Q: A glutamine on a helix of the target, a bacterial AMP-binding enzyme, meets several side chains of a nanobody at once. The target sequence is: GPFDVESALIEHPAVIEAAVIGKPDPERTELVKAFVVLQPQFRADAALAEELKQHVRKRLSAHAYPREVEFVDELPKTPSGKIQRFLLRNQEIAKAQAGVN
The starting nanobody is: QVQLQESGGGLVQPGGSLRLSCAASGLPFSYLVMGWFRQAPGKEREFVAMISSSGDRTDYADSVKGRFTISRDNGKNTVYLQMDSLKPEDTAVYYCAAEYILTINWRPPSSYVSWGQGTQVTVSS

Folding the sequences together gives this model.
């Protein structure tokens, strides 16, 4: 599940924190997307995104890794520090709708 | 859905001041990362300022640093842009924008998912 993917991502030395969501996919399955906050010495680029995907794939299985990785500066949190994953989903939905317009 | 409405634009002389407001509704304001952008005729929409949801982080375009101040009032669900020492080159339509997460690259307009309708600021004698 998403918790297992998040745990695998956090094991990587580049990752400070991670949040994983399922976003709607045209093939009627959810696509796993990870949002990752990086340690400052690491560069947020496509090579690192692919490395993180392969890290999770090796740790969990060939079918249990994020298809998308987005690097972010901060994750949305409640005042108590709980990551608000519904906001991540809402932003993905809004981006998809804006792209259609 | 987040809805945004700007106000406070107008005509001002060079060296003058204006304060823009942007009221947000539809989601708790405390979750929103807020930005201001502007668009002059014939130009692309450009970044002006950003404030994080907590207010701990702000950023400004180099052209406005020291003259513009972004702030937020959670009690009024409003973000402000205080514009001082205005110049003719500040003439533009100013847009309020929101995103739900603080992306690494918060300057491009594509990082923001909700936009207001804009308010005109004209700096001319």
């Amino acid at each position: 599940g998403p918790f297992d993917v998040e745990s695998a991502l956090i094991e990587h030395p580049a990752v400070i924190e991670a949040a994983v969501i399922g976003k709607p996919d045209p093939e009627r399955t959810e696509l796993v997307k990870a949002f990752v906050v990086l340690q400052p010495q690491f560069r947020a680029d496509a090579a690192l995104a692919e490395e993180l995907k392969q890290h999770v794939r090796k740790r969990l299985s060939a079918h249990a890794y994020p298809r998308e990785v987005e690097f972010v500066d901060e994750l949305p949190k409640t005042p108590s520090g709980k990551i608000q994953r519904f906001l991540l989903r809402n932003q993905e939905i809004a981006k998809a709708q804006a792209g259609v317009n | 859905q987040v809805q945004l409405q700007e106000s406070g634009g107008g005509l001002v002389q060079p060296g003058g001041s204006l304060r823009l407001s942007c009221a947000a509704s539809g989601l708790p304001f405390s979750y929103l990362v807020m930005g201001w952008f502007r668009q002059a005729p014939g130009k692309e929409r450009e970044f002006v300022a950003m404030i994080s949801s907590s207010g701990d982080r702000t950023d400004y375009a180099d052209s406005v640093k020291g003259r513009f101040t972004i702030s937020r009032d959670n009690g009024k669900n409003t973000v402000y842009l205080q514009m001082d020492s205005l110049k003719p080159e500040d003439t533009a339509v100013y847009y309020c924008a929101a995103e739900y997460i603080l992306t690494i690259n918060w300057r491009p307009p594509s990082s923001y998912v909700s936009w207001g309708q804009g308010t005109q600021v004209t700096v001319s004698s």
How do they fit together?

A: Every structure and outcome here comes from a computer prediction, with nothing measured experimentally. Numbering each chain sequentially, that glutamine is Gln91, and the binder's Tyr100, Ile101 and Val113, all in CDR3, lie against it. The same loop runs along the target's Phe71 to Glu74. From CDR1, Tyr31 rests on the target's Leu87, and from CDR2, Arg57 forms salt bridges with its Asp73 and Glu74.

Q: Does the binder's T103S variant, changed in CDR3, bind more tightly than the starting design?

A: No, predicted binding is essentially unchanged. Thr103 only grazes the target's Glu70, Val72, Asp73 and Gln91, and serine still brushes Val72 and Asp73. The missing methyl group seems to matter little, and the starting design stays.

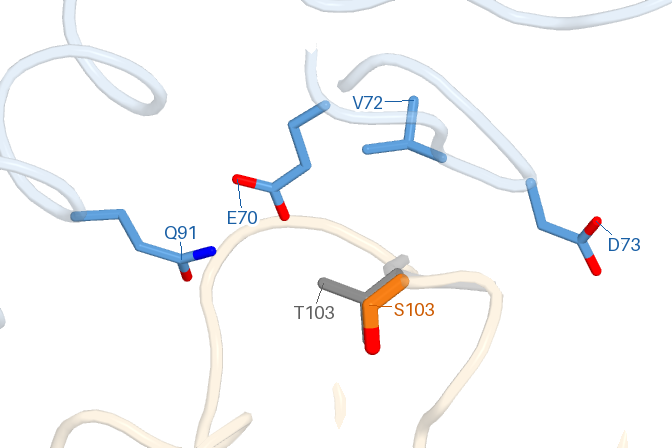
T103S beside the target's Glu70, Val72, Asp73 and Gln91, with the old side chain gray, the new one orange and target residues blue. The close-ups each come from a single predicted structure, whose polar contacts are dashed; the discussion ignores those that don't recur across predictions.

Q: Does R57A bring about stronger binding?

A: No, modelled binding weakens. Alanine cannot make the salt bridges to the target's Asp73 and Glu74, and the variant has no reliable placement on the target. At this stage, Arg57 may help to position the binder, and it is kept.

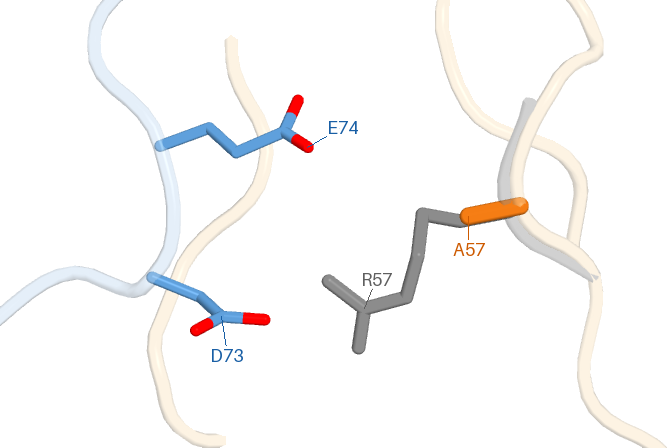
R57A, laid onto the earlier design's pose, near the target's Asp73 and Glu74.

Q: Does S53W/T103S lose or gain affinity?

A: It gains predicted affinity and becomes the best design so far. Ser53 in CDR2 has no consistent contact, whereas tryptophan spreads its broad ring over the target's Glu74, Leu75 and Pro76. The binder's Tyr31 also reaches Phe86, though its Ile101 lets go of Phe35 and Leu88. Since T103S alone makes little difference, tryptophan is the likely cause. Both replacements carry forward.

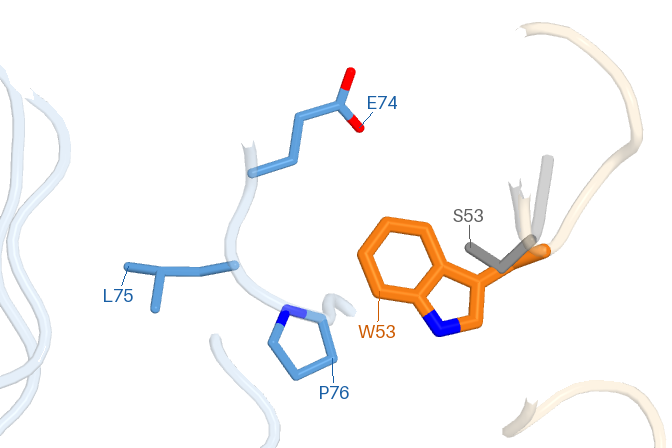
S53W with the target's Glu74, Leu75 and Pro76.

Q: Does L102S, in CDR3, make this binder stickier?

A: No, it is predicted to be far less sticky, and is dropped. Leu102 lies against the target's Asp73 and Glu74 and pairs with both through backbone hydrogen bonds. With serine, no dependable pose emerges. Leucine's bulk may help seat and shelter that pairing.

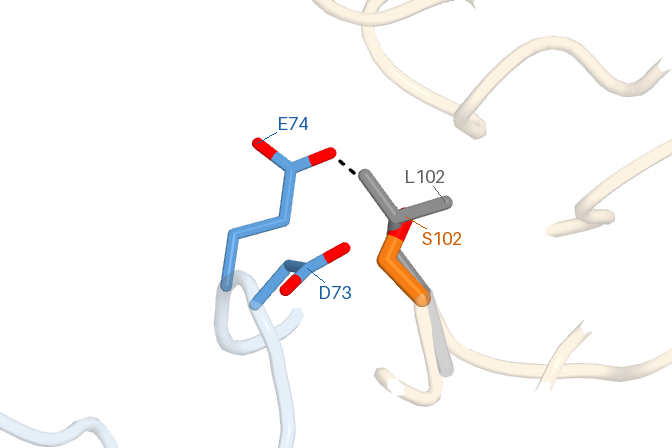
L102S near the target's Asp73 and Glu74.

Q: Does the Y100F variant bind more tightly than the best design so far?

A: Yes, it is predicted to bind more tightly, and Phe100 is adopted. Both rings press against the target's Leu87, Asn90 and Gln91, with the same backbone hydrogen bond to Gln91. The contacts do not explain the gain, though tyrosine's hydroxyl may be giving up water without finding a good partner.

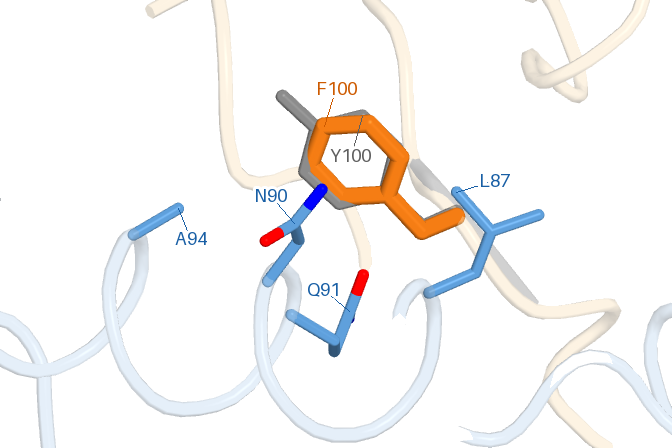
Y100F among the target's Leu87, Asn90, Gln91 and Ala94.

Q: Does E99S, next door, strengthen binding?

A: Yes, stronger binding is predicted, making this the best design so far. Glu99 hardly reaches the target's Gln91, while serine hydrogen-bonds to it, so a small, neutral side chain seems to fit better. The binder's Ile101 regains Phe35 and Leu88, and its Asp56 comes near the like-charged Glu74. Meanwhile, its Trp53 leaves Leu75, its Ile104 leaves Asp73, and its Leu102 loses the backbone bond to Glu74.

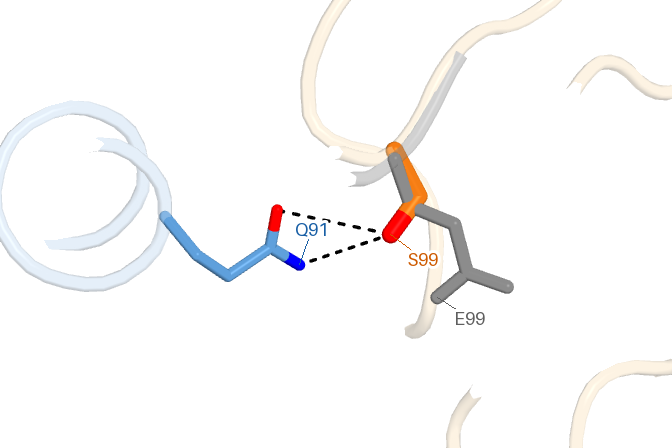
E99S beside the target's Gln91.

Q: Does F29L, in CDR1, lose or gain affinity?

A: Neither, by the prediction, so Phe29 stays. Neither side chain holds a steady contact with the target. The binder's Asp56 no longer sits close to Glu74, with no evident benefit.

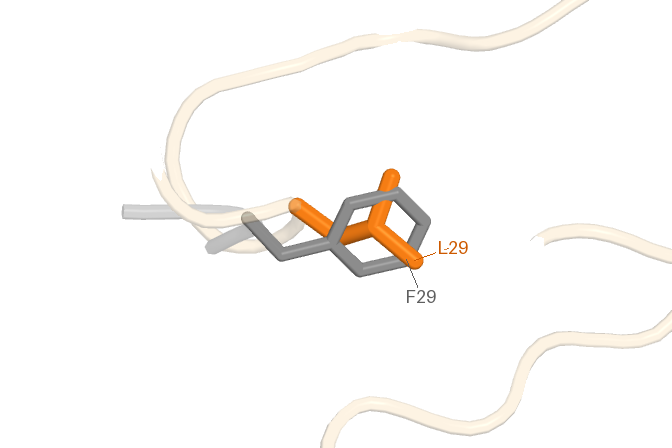
F29L, with no target residue close enough to draw.

Q: Does D56E, in CDR2, make the binder stickier?

A: No, it is expected to be about equally sticky. Aspartate's negative charge lies near the target's Glu74, whereas glutamate makes no lasting contact, and the binder's Trp53 recovers Leu75. Any repulsion there appears to cost little, and Asp56 remains.

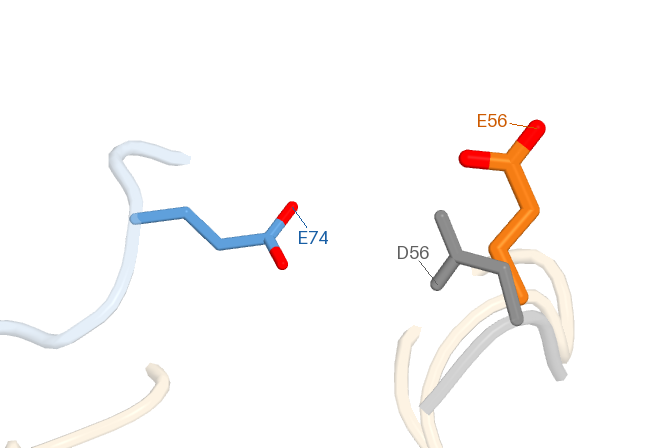
D56E near the target's Glu74.

Q: Does the L102S/I104A variant bind more tightly?

A: No, computed binding is weaker, and neither replacement is kept. The backbone bonds survive, from the binder's Ser102 to Asp73 and from its Ala104 to Phe71. But serine lacks leucine's packing against the target's Asp73 and Glu74, and alanine, though still touching Phe71 and Val72, no longer reaches Ala44. Backbone pairing seems to need side-chain support. Because L102S also hurts alone, the effect of I104A is uncertain.

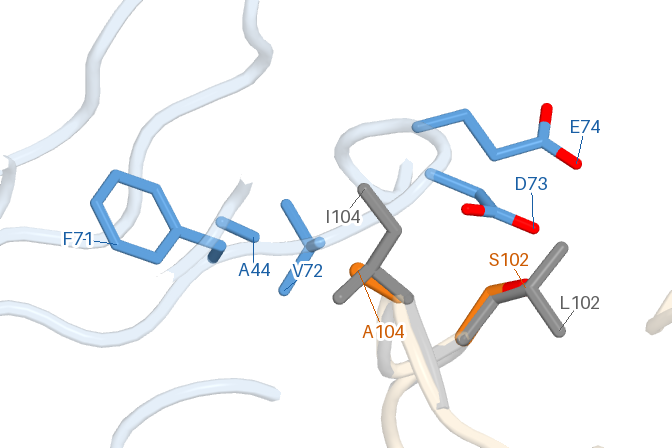
L102S/I104A with the target's Ala44, Phe71, Val72, Asp73 and Glu74.

Q: Does Y31R bring about stronger binding?

A: No, predicted binding weakens sharply, so Tyr31 stays. Tyrosine covers the target's Phe86 and Leu87, while arginine keeps only Leu87. A flexible, charged side chain is probably a poor substitute for a ring on this nonpolar patch, even though the binder's Ile104 regains Asp73.

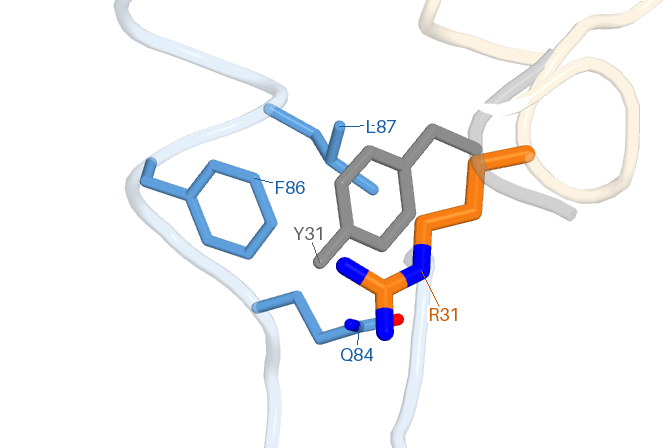
Y31R near the target's Gln84, Phe86 and Leu87.

Q: Does D56Y lose or gain affinity?

A: It loses modelled affinity and is set aside. Tyrosine removes the negative charge near the target's Glu74 but finds no stable contact of its own. The contacts leave the loss unexplained; the CDR2 loop may simply accommodate an acidic residue better than a bulky ring.

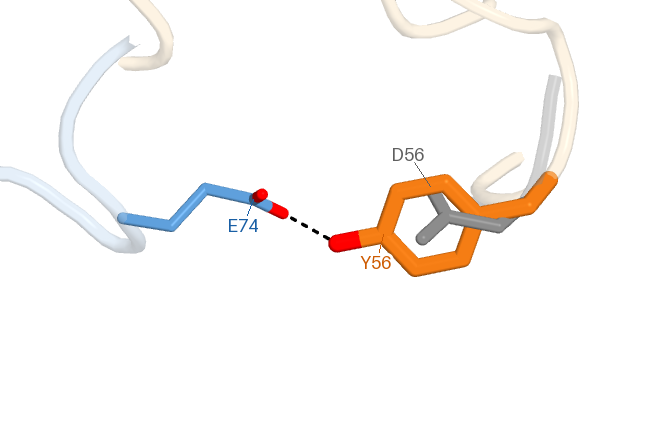
D56Y near the target's Glu74.

Q: Does R57T make the binder stickier?

A: No, its predicted stickiness is about the same, and Arg57 is retained. Threonine gives up the remaining salt bridge, to the target's Asp73, and just brushes Glu74, while the binder's Asp56 is no longer close to that glutamate. Unlike alanine earlier, it is tolerated, perhaps because threonine suits the loop better or because the intervening replacements make the bridge less necessary.

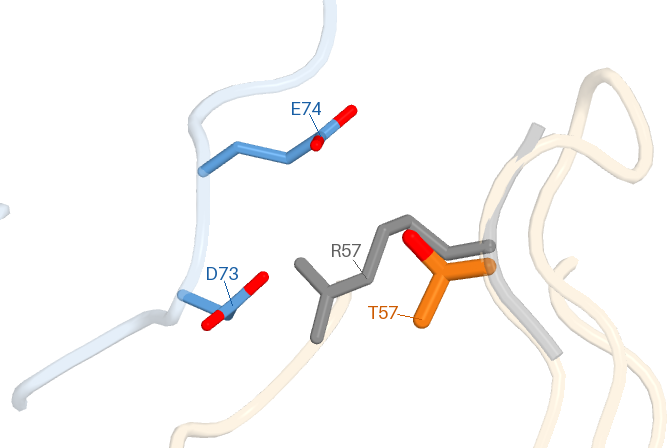
R57T beside the target's Asp73 and Glu74.

Q: Does the F100M/L102I variant bind more tightly?

A: No, computed binding barely changes, so neither is adopted. Methionine reproduces phenylalanine's contacts with the target's Leu87, Asn90 and Gln91. Isoleucine keeps the packing and backbone bond at Asp73 but loses Glu74. The binder's Ile101 also slips off Phe35 and Leu88, and its Asp56 parts from Glu74. Both positions seem to accept other sizeable nonpolar residues, although opposing effects could be cancelling.

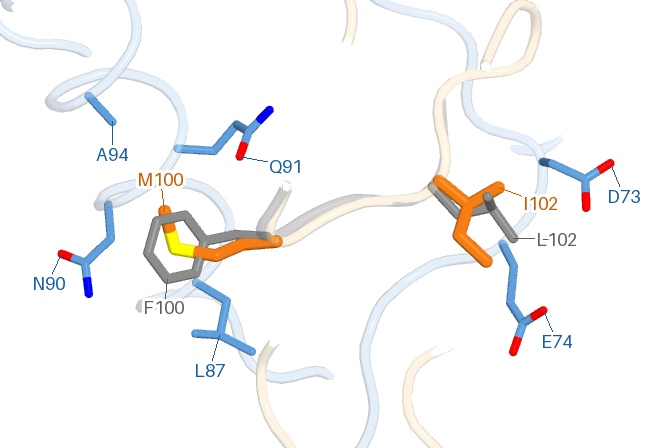
F100M/L102I with the target's Asp73, Glu74, Leu87, Asn90, Gln91 and Ala94.

Q: Does F100R produce stronger binding?

A: No, much weaker binding is predicted, and Phe100 stays. Arginine preserves the contacts with the target's Leu87, Asn90 and Gln91 and even adds a hydrogen bond to Asn90. Contacts alone cannot account for the drop. Partly burying a charge beside Leu87 plausibly costs more than that bond returns.

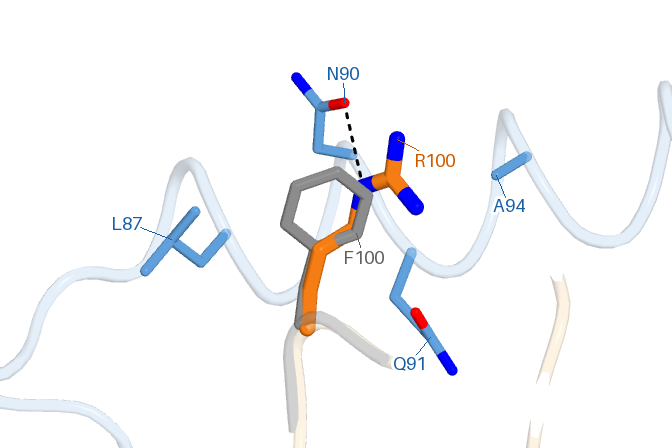
F100R among the target's Leu87, Asn90, Gln91 and Ala94.

Q: Does S111M, in CDR3, lose or gain affinity?

A: It gains predicted affinity and is now the best design so far. Ser111 only skims the target's Gln91, whereas Met111 makes a backbone hydrogen bond to it. The binder's Ser103 also gains a hydrogen bond to Glu70, while its Ile101 loses Phe35 and its Val113 loses Gln91. Methionine's side chain shows no packing on the target, so it may act by adjusting the loop's shape.

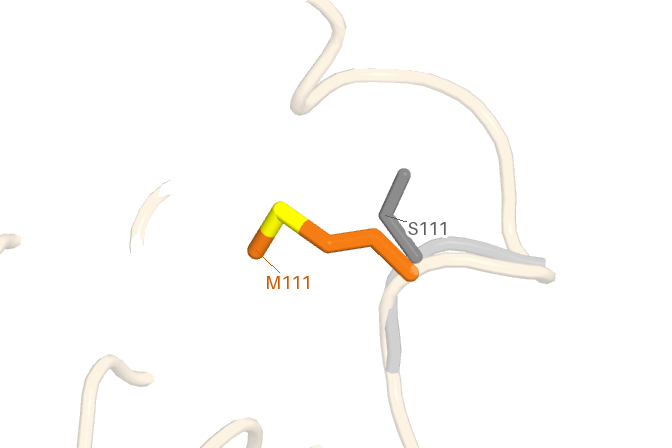
S111M, with no target residue close enough to draw.

Q: Does S99R/F100Y make the binder stickier?

A: No, it is predicted to be much less sticky. Arginine loses serine's hydrogen bond to the target's Gln91 and scarcely touches it. Tyrosine keeps phenylalanine's contacts, and the binder's Ile101 regains Phe35. Both replacements may contribute, since tyrosine trails phenylalanine in the earlier comparison and glutamate, also long and charged, trails serine. Neither is kept.

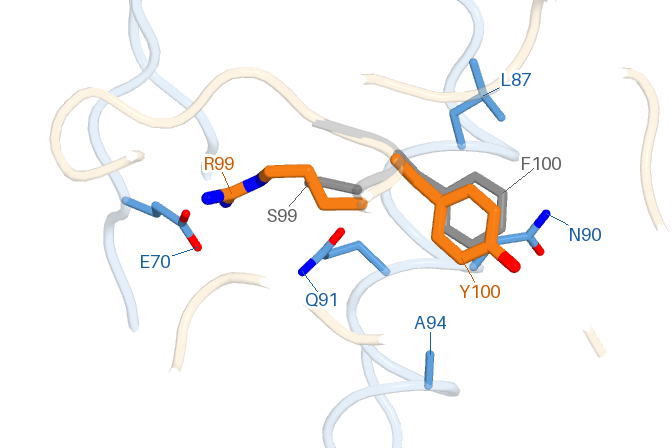
S99R/F100Y with the target's Glu70, Leu87, Asn90, Gln91 and Ala94.

Q: Which design comes out best overall?

A: The one carrying S53W/E99S/Y100F/T103S/S111M, which has a confidently modelled interface and is predicted to bind far better than the start. Its sequence is: QVQLQESGGGLVQPGGSLRLSCAASGLPFSYLVMGWFRQAPGKEREFVAMISWSGDRTDYADSVKGRFTISRDNGKNTVYLQMDSLKPEDTAVYYCAASFILSINWRPPSMYVSWGQGTQVTVSS

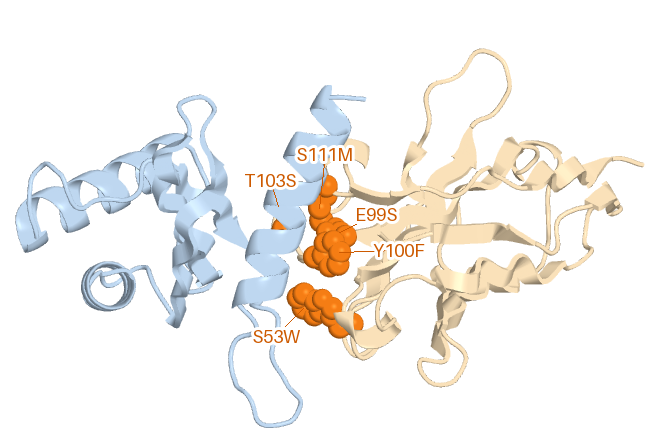
The whole final complex, target pale blue and binder pale orange, with side chains that differ from the start as orange spheres.

Q: What does this target want from a binder?

A: The predictions favor a grip on two areas. Around the target's Phe86 to Gln91, they favor a ring at binder position 31, a nonpolar residue such as phenylalanine at 100, and hydrogen bonds to Gln91 from Ser99 and the backbones of Phe100 and Met111. Along the target's Phe71 to Pro76, they favor tryptophan at binder position 53 and backbone pairing at 102 and 104, supported by leucine or perhaps isoleucine at 102 and possibly by Ile104's bulk. The binder's Ile101, Trp106 and Val113 also make contact, but are never varied.

The predictions disfavor arginine at binder positions 31 and 100, long charged residues at 99, serine at 102 and tyrosine at 56. At 57, alanine fares poorly in the starting design, but the salt bridge appears dispensable later. On the target's nonpolar patches, a well-fitting uncharged side chain seems to be worth more than an extra polar contact.